An isoleucine on a β-strand gave this site its character, offering a partner both a branched hydrocarbon side chain to pack against and an accessible backbone for hydrogen bonding. Around it lay a largely polar surface rich in serine, threonine and asparagine. The target was a fimbrial-type adhesion domain-containing protein from Salmonella enterica, and the binder was a helical minibinder of 77 residues.

Target sequence: MKTIHGRKTALLLLAGGMLFPALSQAGNTVIDITGKVVASPCVINSGEPTLAVNIGNDIQADSLSTAGSASAWKDFTLKVSNCPSSTTSFNVTFSGTPDTDANYYRNTGDATNLAVELATTNDKTSLKNGTALNNLIIDTSTRGYDLLMSARAVSKGNVMPGSIASQVQLTFTYQ

Starting binder sequence: SEEEEDEFLLRFLENFVRNEYGVEEGAEEALVGMDEDELFRRIEASNKGQNRRGVEKARRFFRRLKAEAAEEAAAAQ

Co-folded model of the target and the binder:
């Protein structure tokens, strides 16, 4: 390629122009300050996006051979904290992939013939897909709320060994 | 403070009445006229037996609110 010395100059200009335009702008700096003041929602699960619950590592398949049998309940708490004083209550909606029995969540692990049950700890109200808990009053002393829940595996008959996994999304809205 | 807690509990109850009974205006007036047992049956049902301490605080506040309203009504006669 015979160009008017542009091969070396073009390579330097392309490298300089493509790689260094941002560096050549160092003389002028603009700080764009924007924002919006909003009422902060409560902090969920100490700011962690996932609450992991292990319902058991050694659940015996023999204990789940009969349809309707179940593992022991595993109790756990979802903590709601640091609620602003302007927030008095919240709603929570539960969503996940239902099992063929819609009272339960589908097991996405390798164990077959079982499903996952989610319920409130105190009275075992089902927290199946689509359930909402409404107007949960925030504790004025703690500015928070402890949501007490329990999970277990429920047999559909002749459970085969394998892993148990299910994911449930919780959506919070505040009042 | 006690004032902050009372304001919180009043706001909760007014929001509950507004949202669950469809009262657009006069939520405080509607609240004062409500039956305690029926109102708190619905609040407890919404909470699914969770946070009984918080619900009981709201119930005690409601009783005070009704008692104060009854005294004002009596004093106006």
């Amino acid at each position: 390629m015979k160009t008017i010395h542009g091969r070396k100059t073009a390579l330097l200009l392309l490298a300089g122009g493509m790689l260094f335009p941002a560096l050549s702008q160092a003389g002028n700096t603009v700080i764009d300050i924007t924002g919006k003041v909003v009422a902060s929602p409560c902090v969920i699960n100490s700011g962690e996006p996932t609450l992991a619950v292990n319902i058991g590592n050694d659940i015996q398949a023999d204990s789940l051979s009969t349809a309707g049998s179940a593992s022991a309940w595993k109790d756990f708490t979802l903590k709601v904290s640091n609620c602003p004083s302007s927030t008095t209550s919240f709603n929570v909606t539960f969503s996940g992939t239902p099992d063929t029995d819609a009272n339960y969540y589908r097991n996405t692990g390798d164990a077959t013939n079982l499903a996952v049950e989610l319920a409130t700890t105190n009275d075992k109200t089902s927290l199946k897909n689509g359930t909402a808990l409404n107007n949960l009053i925030i504790d004025t002393s703690t500015r928070g709320y402890d949501l007490l829940m329990s999970a277990r595996a429920v047999s559909k008959g002749n459970v085969m060994p394998g892993s148990i996994a299910s994911q449930v999304q919780l959506t919070f809205t505040y009042q | 403070s006690e004032e902050e807690e009372d304001e919180f509990l009043l706001r909760f109850l007014e929001n509950f009445v507004r949202n669950e009974y469809g009262v657009e205006e006069g939520a405080e007036e509607a609240l004062v006229g409500m039956d305690e047992d029926e109102l708190f049956r619905r609040i407890e049902a919404s909470n699914k037996g969770q946070n009984r301490r918080g619900v009981e605080k709201a119930r005690r506040f409601f009783r005070r609110l009704k008692a104060e309203a009854a005294e004002e009504a009596a004093a106006a006669q």

All structures and binding outcomes here were computational estimates, and none was measured in an experiment.

In the starting model, that isoleucine, target Ile137, was approached by Phe12 from the binder's first helix, Asn47 from its third helix and Asn51 from the loop that followed. Each mutant was made from, and compared with, the best design so far, called the parent. Substitutions always refer to the binder.

The first mutant, p.Glu5Tyr + p.Gln50Phe, was strongly disfavored by the calculation. In the parent, Glu5 on helix 1 lay against target Thr140 and hydrogen-bonded to it, while Gln50 in the loop touched target Leu147 and bonded to the backbone of Leu148. The mutant could not be placed reliably on the target. A phenyl ring cannot replace an amide's hydrogen bond, which offered one explanation, but the effects of the two substitutions could not be separated.

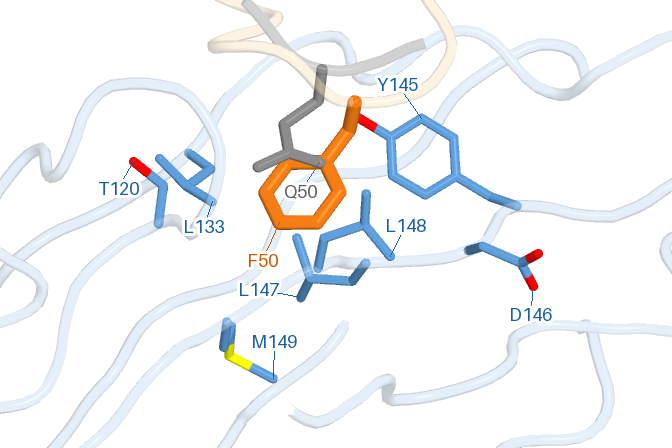
The p.Gln50Phe substitution laid onto the parent's pose, with the old side chain in gray, the new one in orange, and target residues including Tyr145, Leu147 and Leu148 in blue. Throughout, dashed lines are the polar contacts of just the one model drawn; the description keeps to bonds found in a majority of the models.

The calculation also weighed heavily against p.Phe12Asp. The ring of Phe12 had rested on target Thr88, Ser89 and Ile137, and with aspartate there no dependable binding mode emerged. A short, charged side chain covers little nonpolar surface and is costly to remove from water, so it was probably a poor partner for the isoleucine.

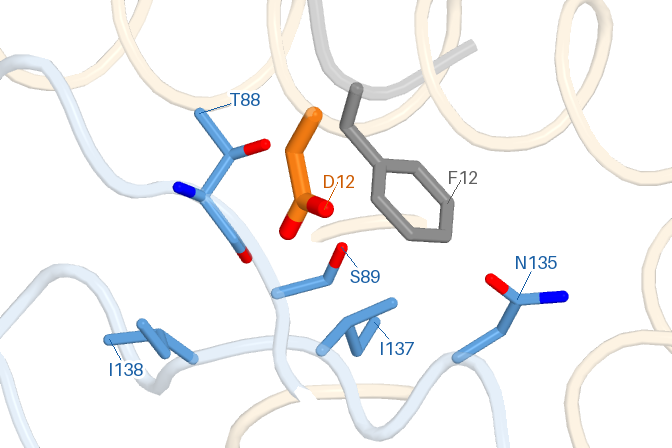
The p.Phe12Asp substitution beside target Thr88, Ser89, Asn135, Ile137 and Ile138.

Next came p.Phe8Tyr + p.Phe12Lys, which was disfavored by a wide margin. Binder Phe8, one helical turn from Phe12, had covered target Thr88, Ile138 and Thr140, so the two rings formed a nonpolar face on helix 1. Adding a hydroxyl and a positive charge plausibly spoiled that face, although the predicted complex was too uncertain to show how.

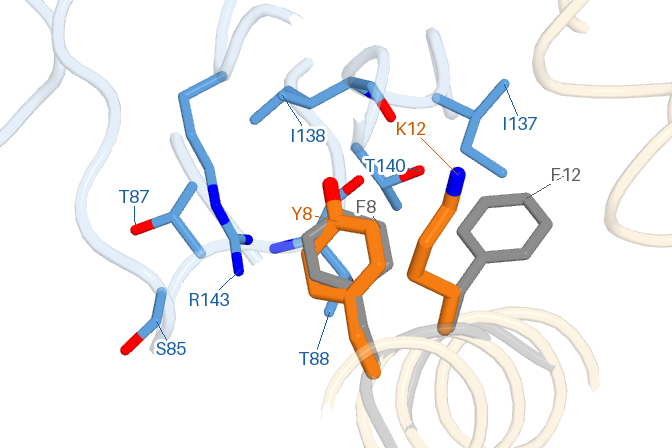
The p.Phe8Tyr + p.Phe12Lys mutant superimposed on the parent's pose, near target Thr88, Ile137, Ile138 and Thr140.

The mutant p.Phe12Asn + p.Asn51Ile was likewise strongly disfavored. It removed the ring at position 12 along with the amide of Asn51, a residue that had bonded to the backbone of target Ile137 and leaned on Tyr145. Asparagine is smaller and more polar than phenylalanine, and an isoleucine side chain cannot hydrogen-bond. Either change could have explained why no convincing complex was found.

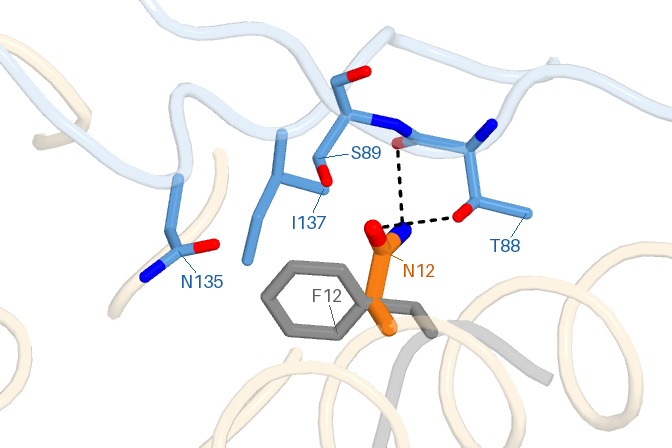
The p.Phe12Asn substitution with target Thr88, Ser89, Asn135 and Ile137.

With p.Arg53His, the calculation was essentially indifferent, and the parent was retained. Arg53 on helix 4 had formed a salt bridge with target Asp139, whereas the shorter histidine made no lasting contact. The bridge apparently contributed little, as is common when water competes for both charges.

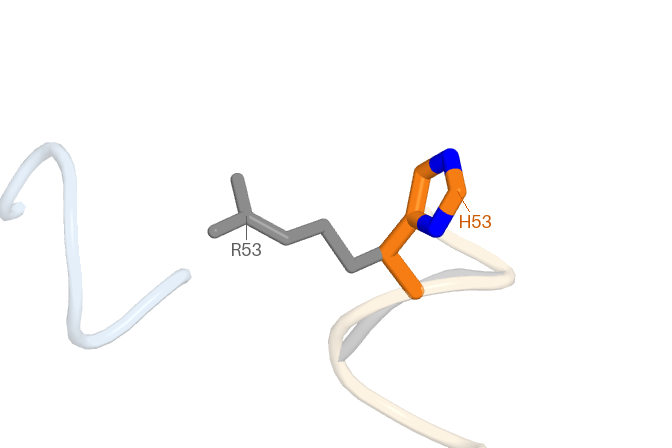
The p.Arg53His substitution, with the parent laid onto the mutant's pose and no target residue near enough to be drawn.

The single substitution p.Asn47Asp was sharply disfavored. Binder Asn47 had hydrogen-bonded to the backbone of target Asn135 and Ile137 while lying against Leu136, and the mutant had no well-defined position on the target. Aspartate has nearly the shape of asparagine, but it is charged and its side chain cannot donate a hydrogen bond. The result suggested that this strand called for a donor, a neutral group, or both.

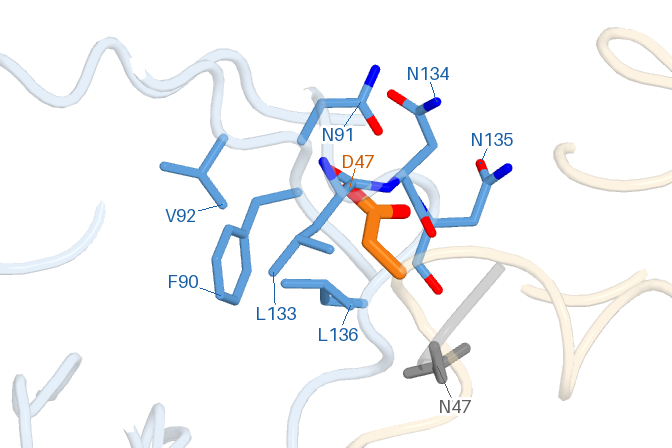
The p.Asn47Asp substitution overlaid on the parent's pose, with target residues including Leu133, Asn134, Asn135 and Leu136.

For p.Arg11Phe + p.Ala58Arg, the calculation again greatly favored the parent. Arg11 on helix 1 had reached the backbone of target Ser85 with a hydrogen bond and rested on Thr88, while Ala58 on helix 4 only grazed target Ile137. The mutant gave no trustworthy arrangement. Loss of the polar contact and crowding by a long, charged side chain at position 58 were both possible causes.

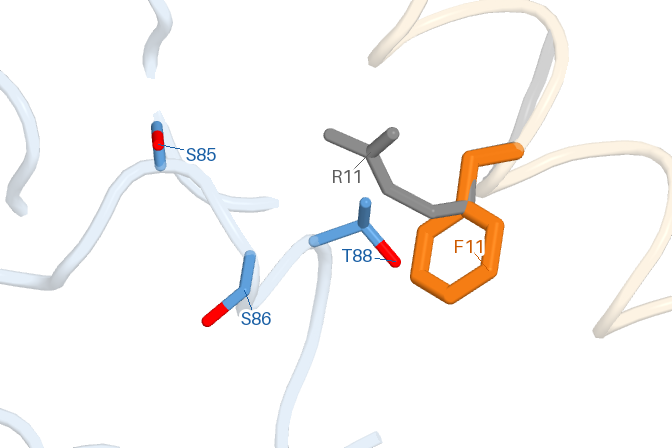
The p.Arg11Phe substitution placed on the parent's pose, next to target Ser85, Ser86 and Thr88.

The pair p.Phe16Asn + p.Asn47Phe was heavily disfavored as well. Both original residues had engaged target Asn135, Phe16 by packing from helix 1 and Asn47 by bonding to its backbone. Exchanging ring and amide preserved the binder's composition but left its placement unresolved, presumably because at least one of those groups was needed where it had been.

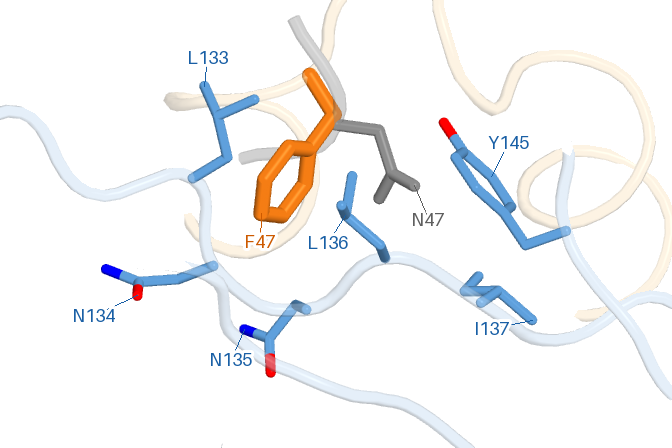
The p.Asn47Phe substitution alongside target Leu133 through Ile137 and Tyr145.

The mutant p.Leu9Phe was strongly favored by the calculation and became the parent. Leu9 on helix 1 had scarcely reached target Ile137, but phenylalanine settled against both Ile137 and Thr140. Its neighbor Phe8 also gained contact with target Ile137, and binder Phe61 and Leu65 met target Ile4. The larger ring seemed to fill space that leucine had left open, extending the aromatic face of the helix.

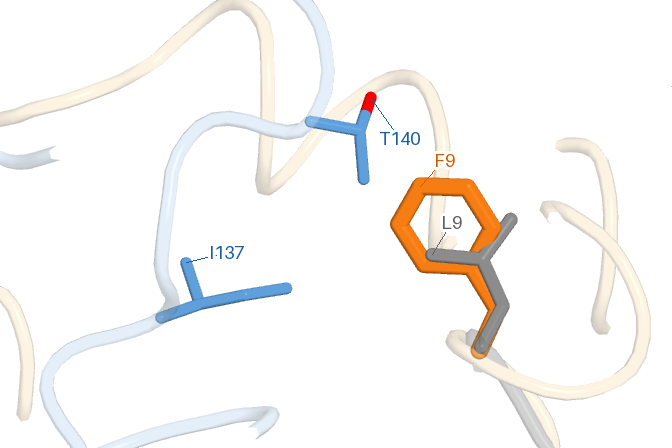
The p.Leu9Phe substitution with target Ile137 and Thr140, the parent being laid onto the mutant's pose.

On this new background, p.Phe8Tyr was strongly disfavored. The tyrosine hydrogen-bonded to the backbone of target Thr88 and Ile138 and still lay against Thr88 and Thr140, but it gave up the packing on Ile137 and Ile138. Elsewhere, binder Arg53 gained a bond to target Ser141, while Glu5 lost its packing on target Thr140, and Phe61 and Leu65 left target Ile4. The added hydrogen bonds apparently did not repay the lost nonpolar contact, perhaps because they only replaced bonds to water.

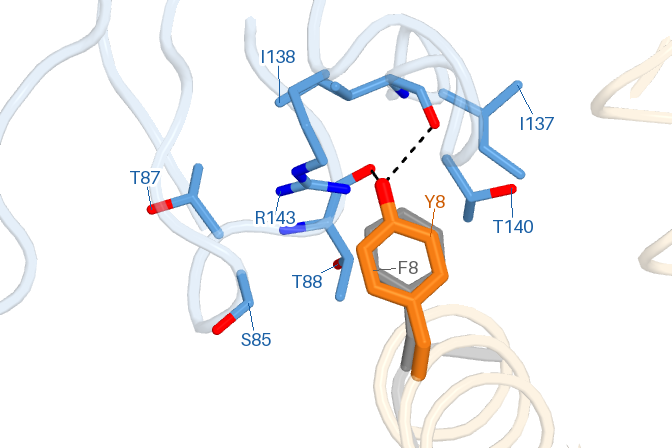
The p.Phe8Tyr substitution among target residues including Thr88, Ile137, Ile138 and Thr140.

The substitution p.Glu72Asn was neither favored nor disfavored to any clear degree, and it was not kept. Glu72 on helix 4 had hydrogen-bonded to target His5, whereas asparagine found no consistent partner. Binder Phe61, Leu65 and Glu68 also lost touch with target Ile4. These contacts near the target's N-terminus therefore looked dispensable, suggesting that the benefit of Phe9 had come from the main site.

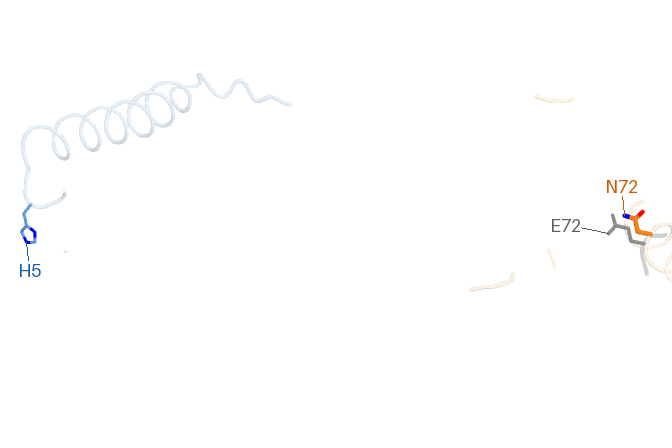
The p.Glu72Asn substitution and target His5.

The calculation strongly disfavored p.Gln50Leu. In the current parent, Gln50 lay against target Leu148 and bonded to its backbone, and with leucine the binder could no longer be positioned with confidence. Because the two side chains are similar in size, loss of the amide was the likeliest cause. That reading also fitted the earlier mutant carrying phenylalanine here.

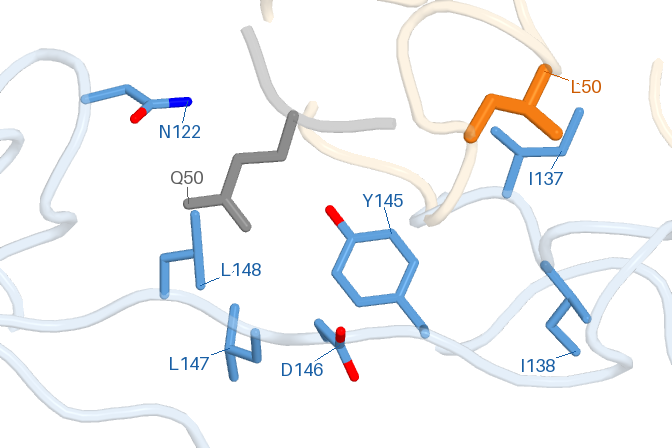
The p.Gln50Leu substitution mapped onto the parent's pose, with target residues including Asn122 and Tyr145 through Leu148.

The double mutant p.Ser46Ala + p.Lys57His was favored, and both substitutions joined Phe9 in the parent. Position 46 on helix 3 only brushed target Asn134, Asn135 and Leu136, before and after. On helix 4, Lys57 had by now been in marginal contact with target Thr140 and Ser141, and histidine just skimmed Thr140. Elsewhere, binder Asn47 gained a hydrogen bond to target Tyr145 and Arg53 to target Ser141, while Glu5 stopped packing against target Thr140. Contacts at the substituted positions did not explain the gain. Alanine's preference for helices may have helped, but neither change was tested alone.

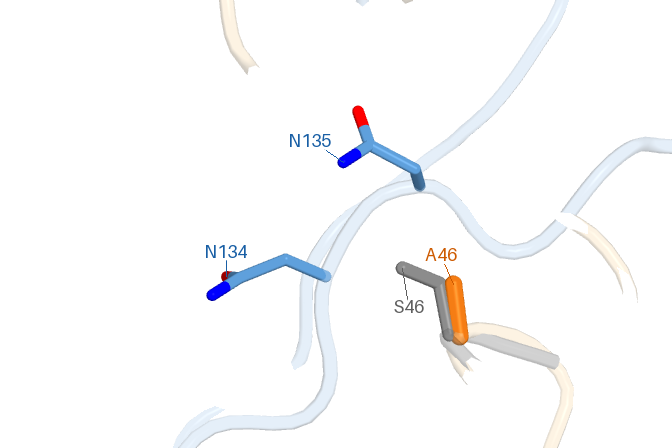
The p.Ser46Ala substitution near target Asn134 and Asn135.

The charge reversal p.Glu5Arg was disfavored by the calculation. Glu5 had still hydrogen-bonded to target Thr140, whereas arginine made only glancing contact with it. A carboxylate can accept a hydrogen bond from a threonine hydroxyl and a guanidinium group cannot, which may have accounted for the difference.

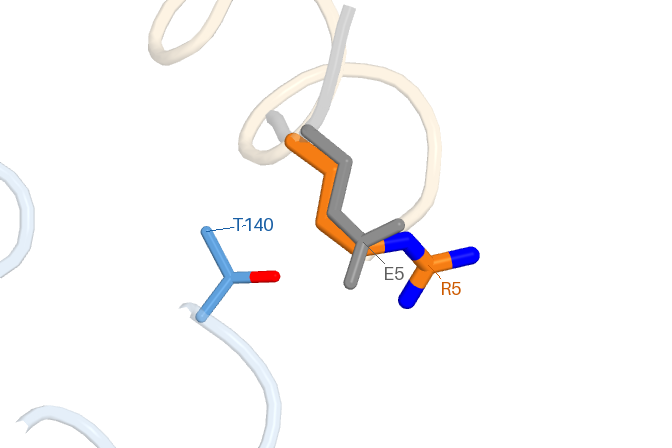
The p.Glu5Arg substitution and target Thr140.

The mutant p.Asn47Gln was favored and replaced the parent. Glutamine preserved the hydrogen bonds to the backbone of target Asn135 and Ile137, shifted its packing from Leu136 to Ile137, and dropped the bond to Tyr145. Binder Gln50 now lay against target Tyr145 and also bonded to the backbone of Asp146. In exchange, binder Phe9 lost its packing on target Ile137, Arg11 its bond to target Ser85, and Lys48 its contact with target Asp123. Unlike aspartate or phenylalanine, glutamine kept the neutral amide, and its extra methylene may have let the following loop sit more comfortably.

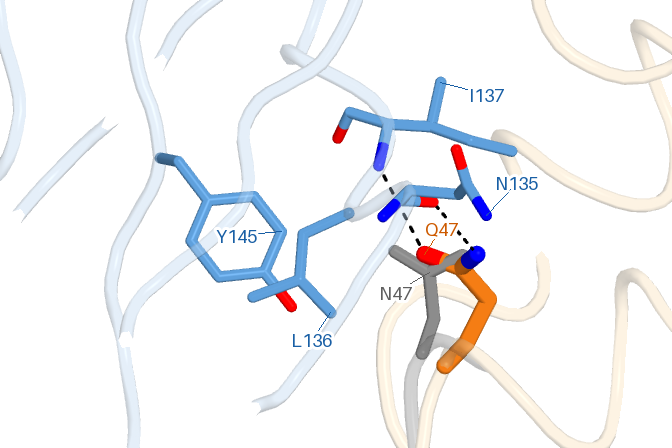
The p.Asn47Gln substitution with target Asn135, Leu136, Ile137 and Tyr145.

The best design overall was thus p.Leu9Phe + p.Ser46Ala + p.Asn47Gln + p.Lys57His. The calculation strongly favored it over the starting binder and predicted its interface with confidence.

Final binder sequence: SEEEEDEFFLRFLENFVRNEYGVEEGAEEALVGMDEDELFRRIEAAQKGQNRRGVEHARRFFRRLKAEAAEEAAAAQ

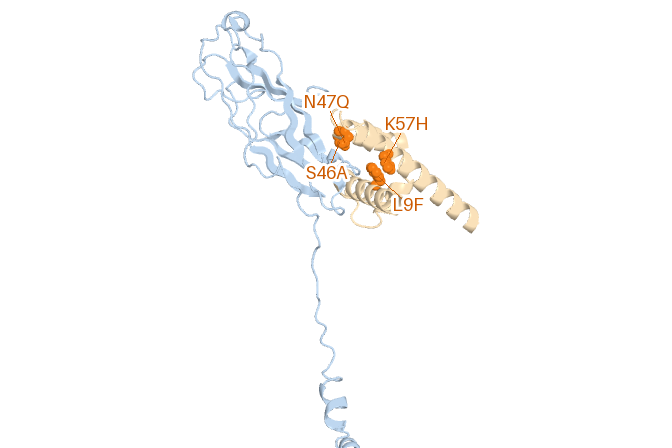
The whole final complex, with the target in pale blue, the binder in pale orange, and the side chains that differ from the start as orange spheres.

Against this target, the predictions favored an aromatic, nonpolar face on binder helix 1. Phe8 and Phe12 covered the target patch around Thr88 and Ile137, Phe9 lay on Thr140, and Phe16 met Asn135. Phenylalanine was much preferred to leucine at position 9 and to tyrosine at position 8, and every mutant with a polar or charged residue at position 12 was strongly disfavored.

The predictions also favored neutral amides facing the target's backbone. Binder position 47 did best with glutamine against target Asn135 and Ile137, and position 50 with glutamine against target Asp146 and Leu148. Binder Asn51 played a similar part at target Ile137, although, like Arg11 and Phe16, it was never changed alone. Ala46 and His57 were favored as a pair, while the salt bridge from Arg53 and the hydrogen bond from Glu72 appeared optional. For predicted binding, the things to avoid were added polarity on the aromatic face, arginine in place of Glu5, a carboxylate at position 47, and hydrophobic side chains where an amide had bonded to the target's backbone.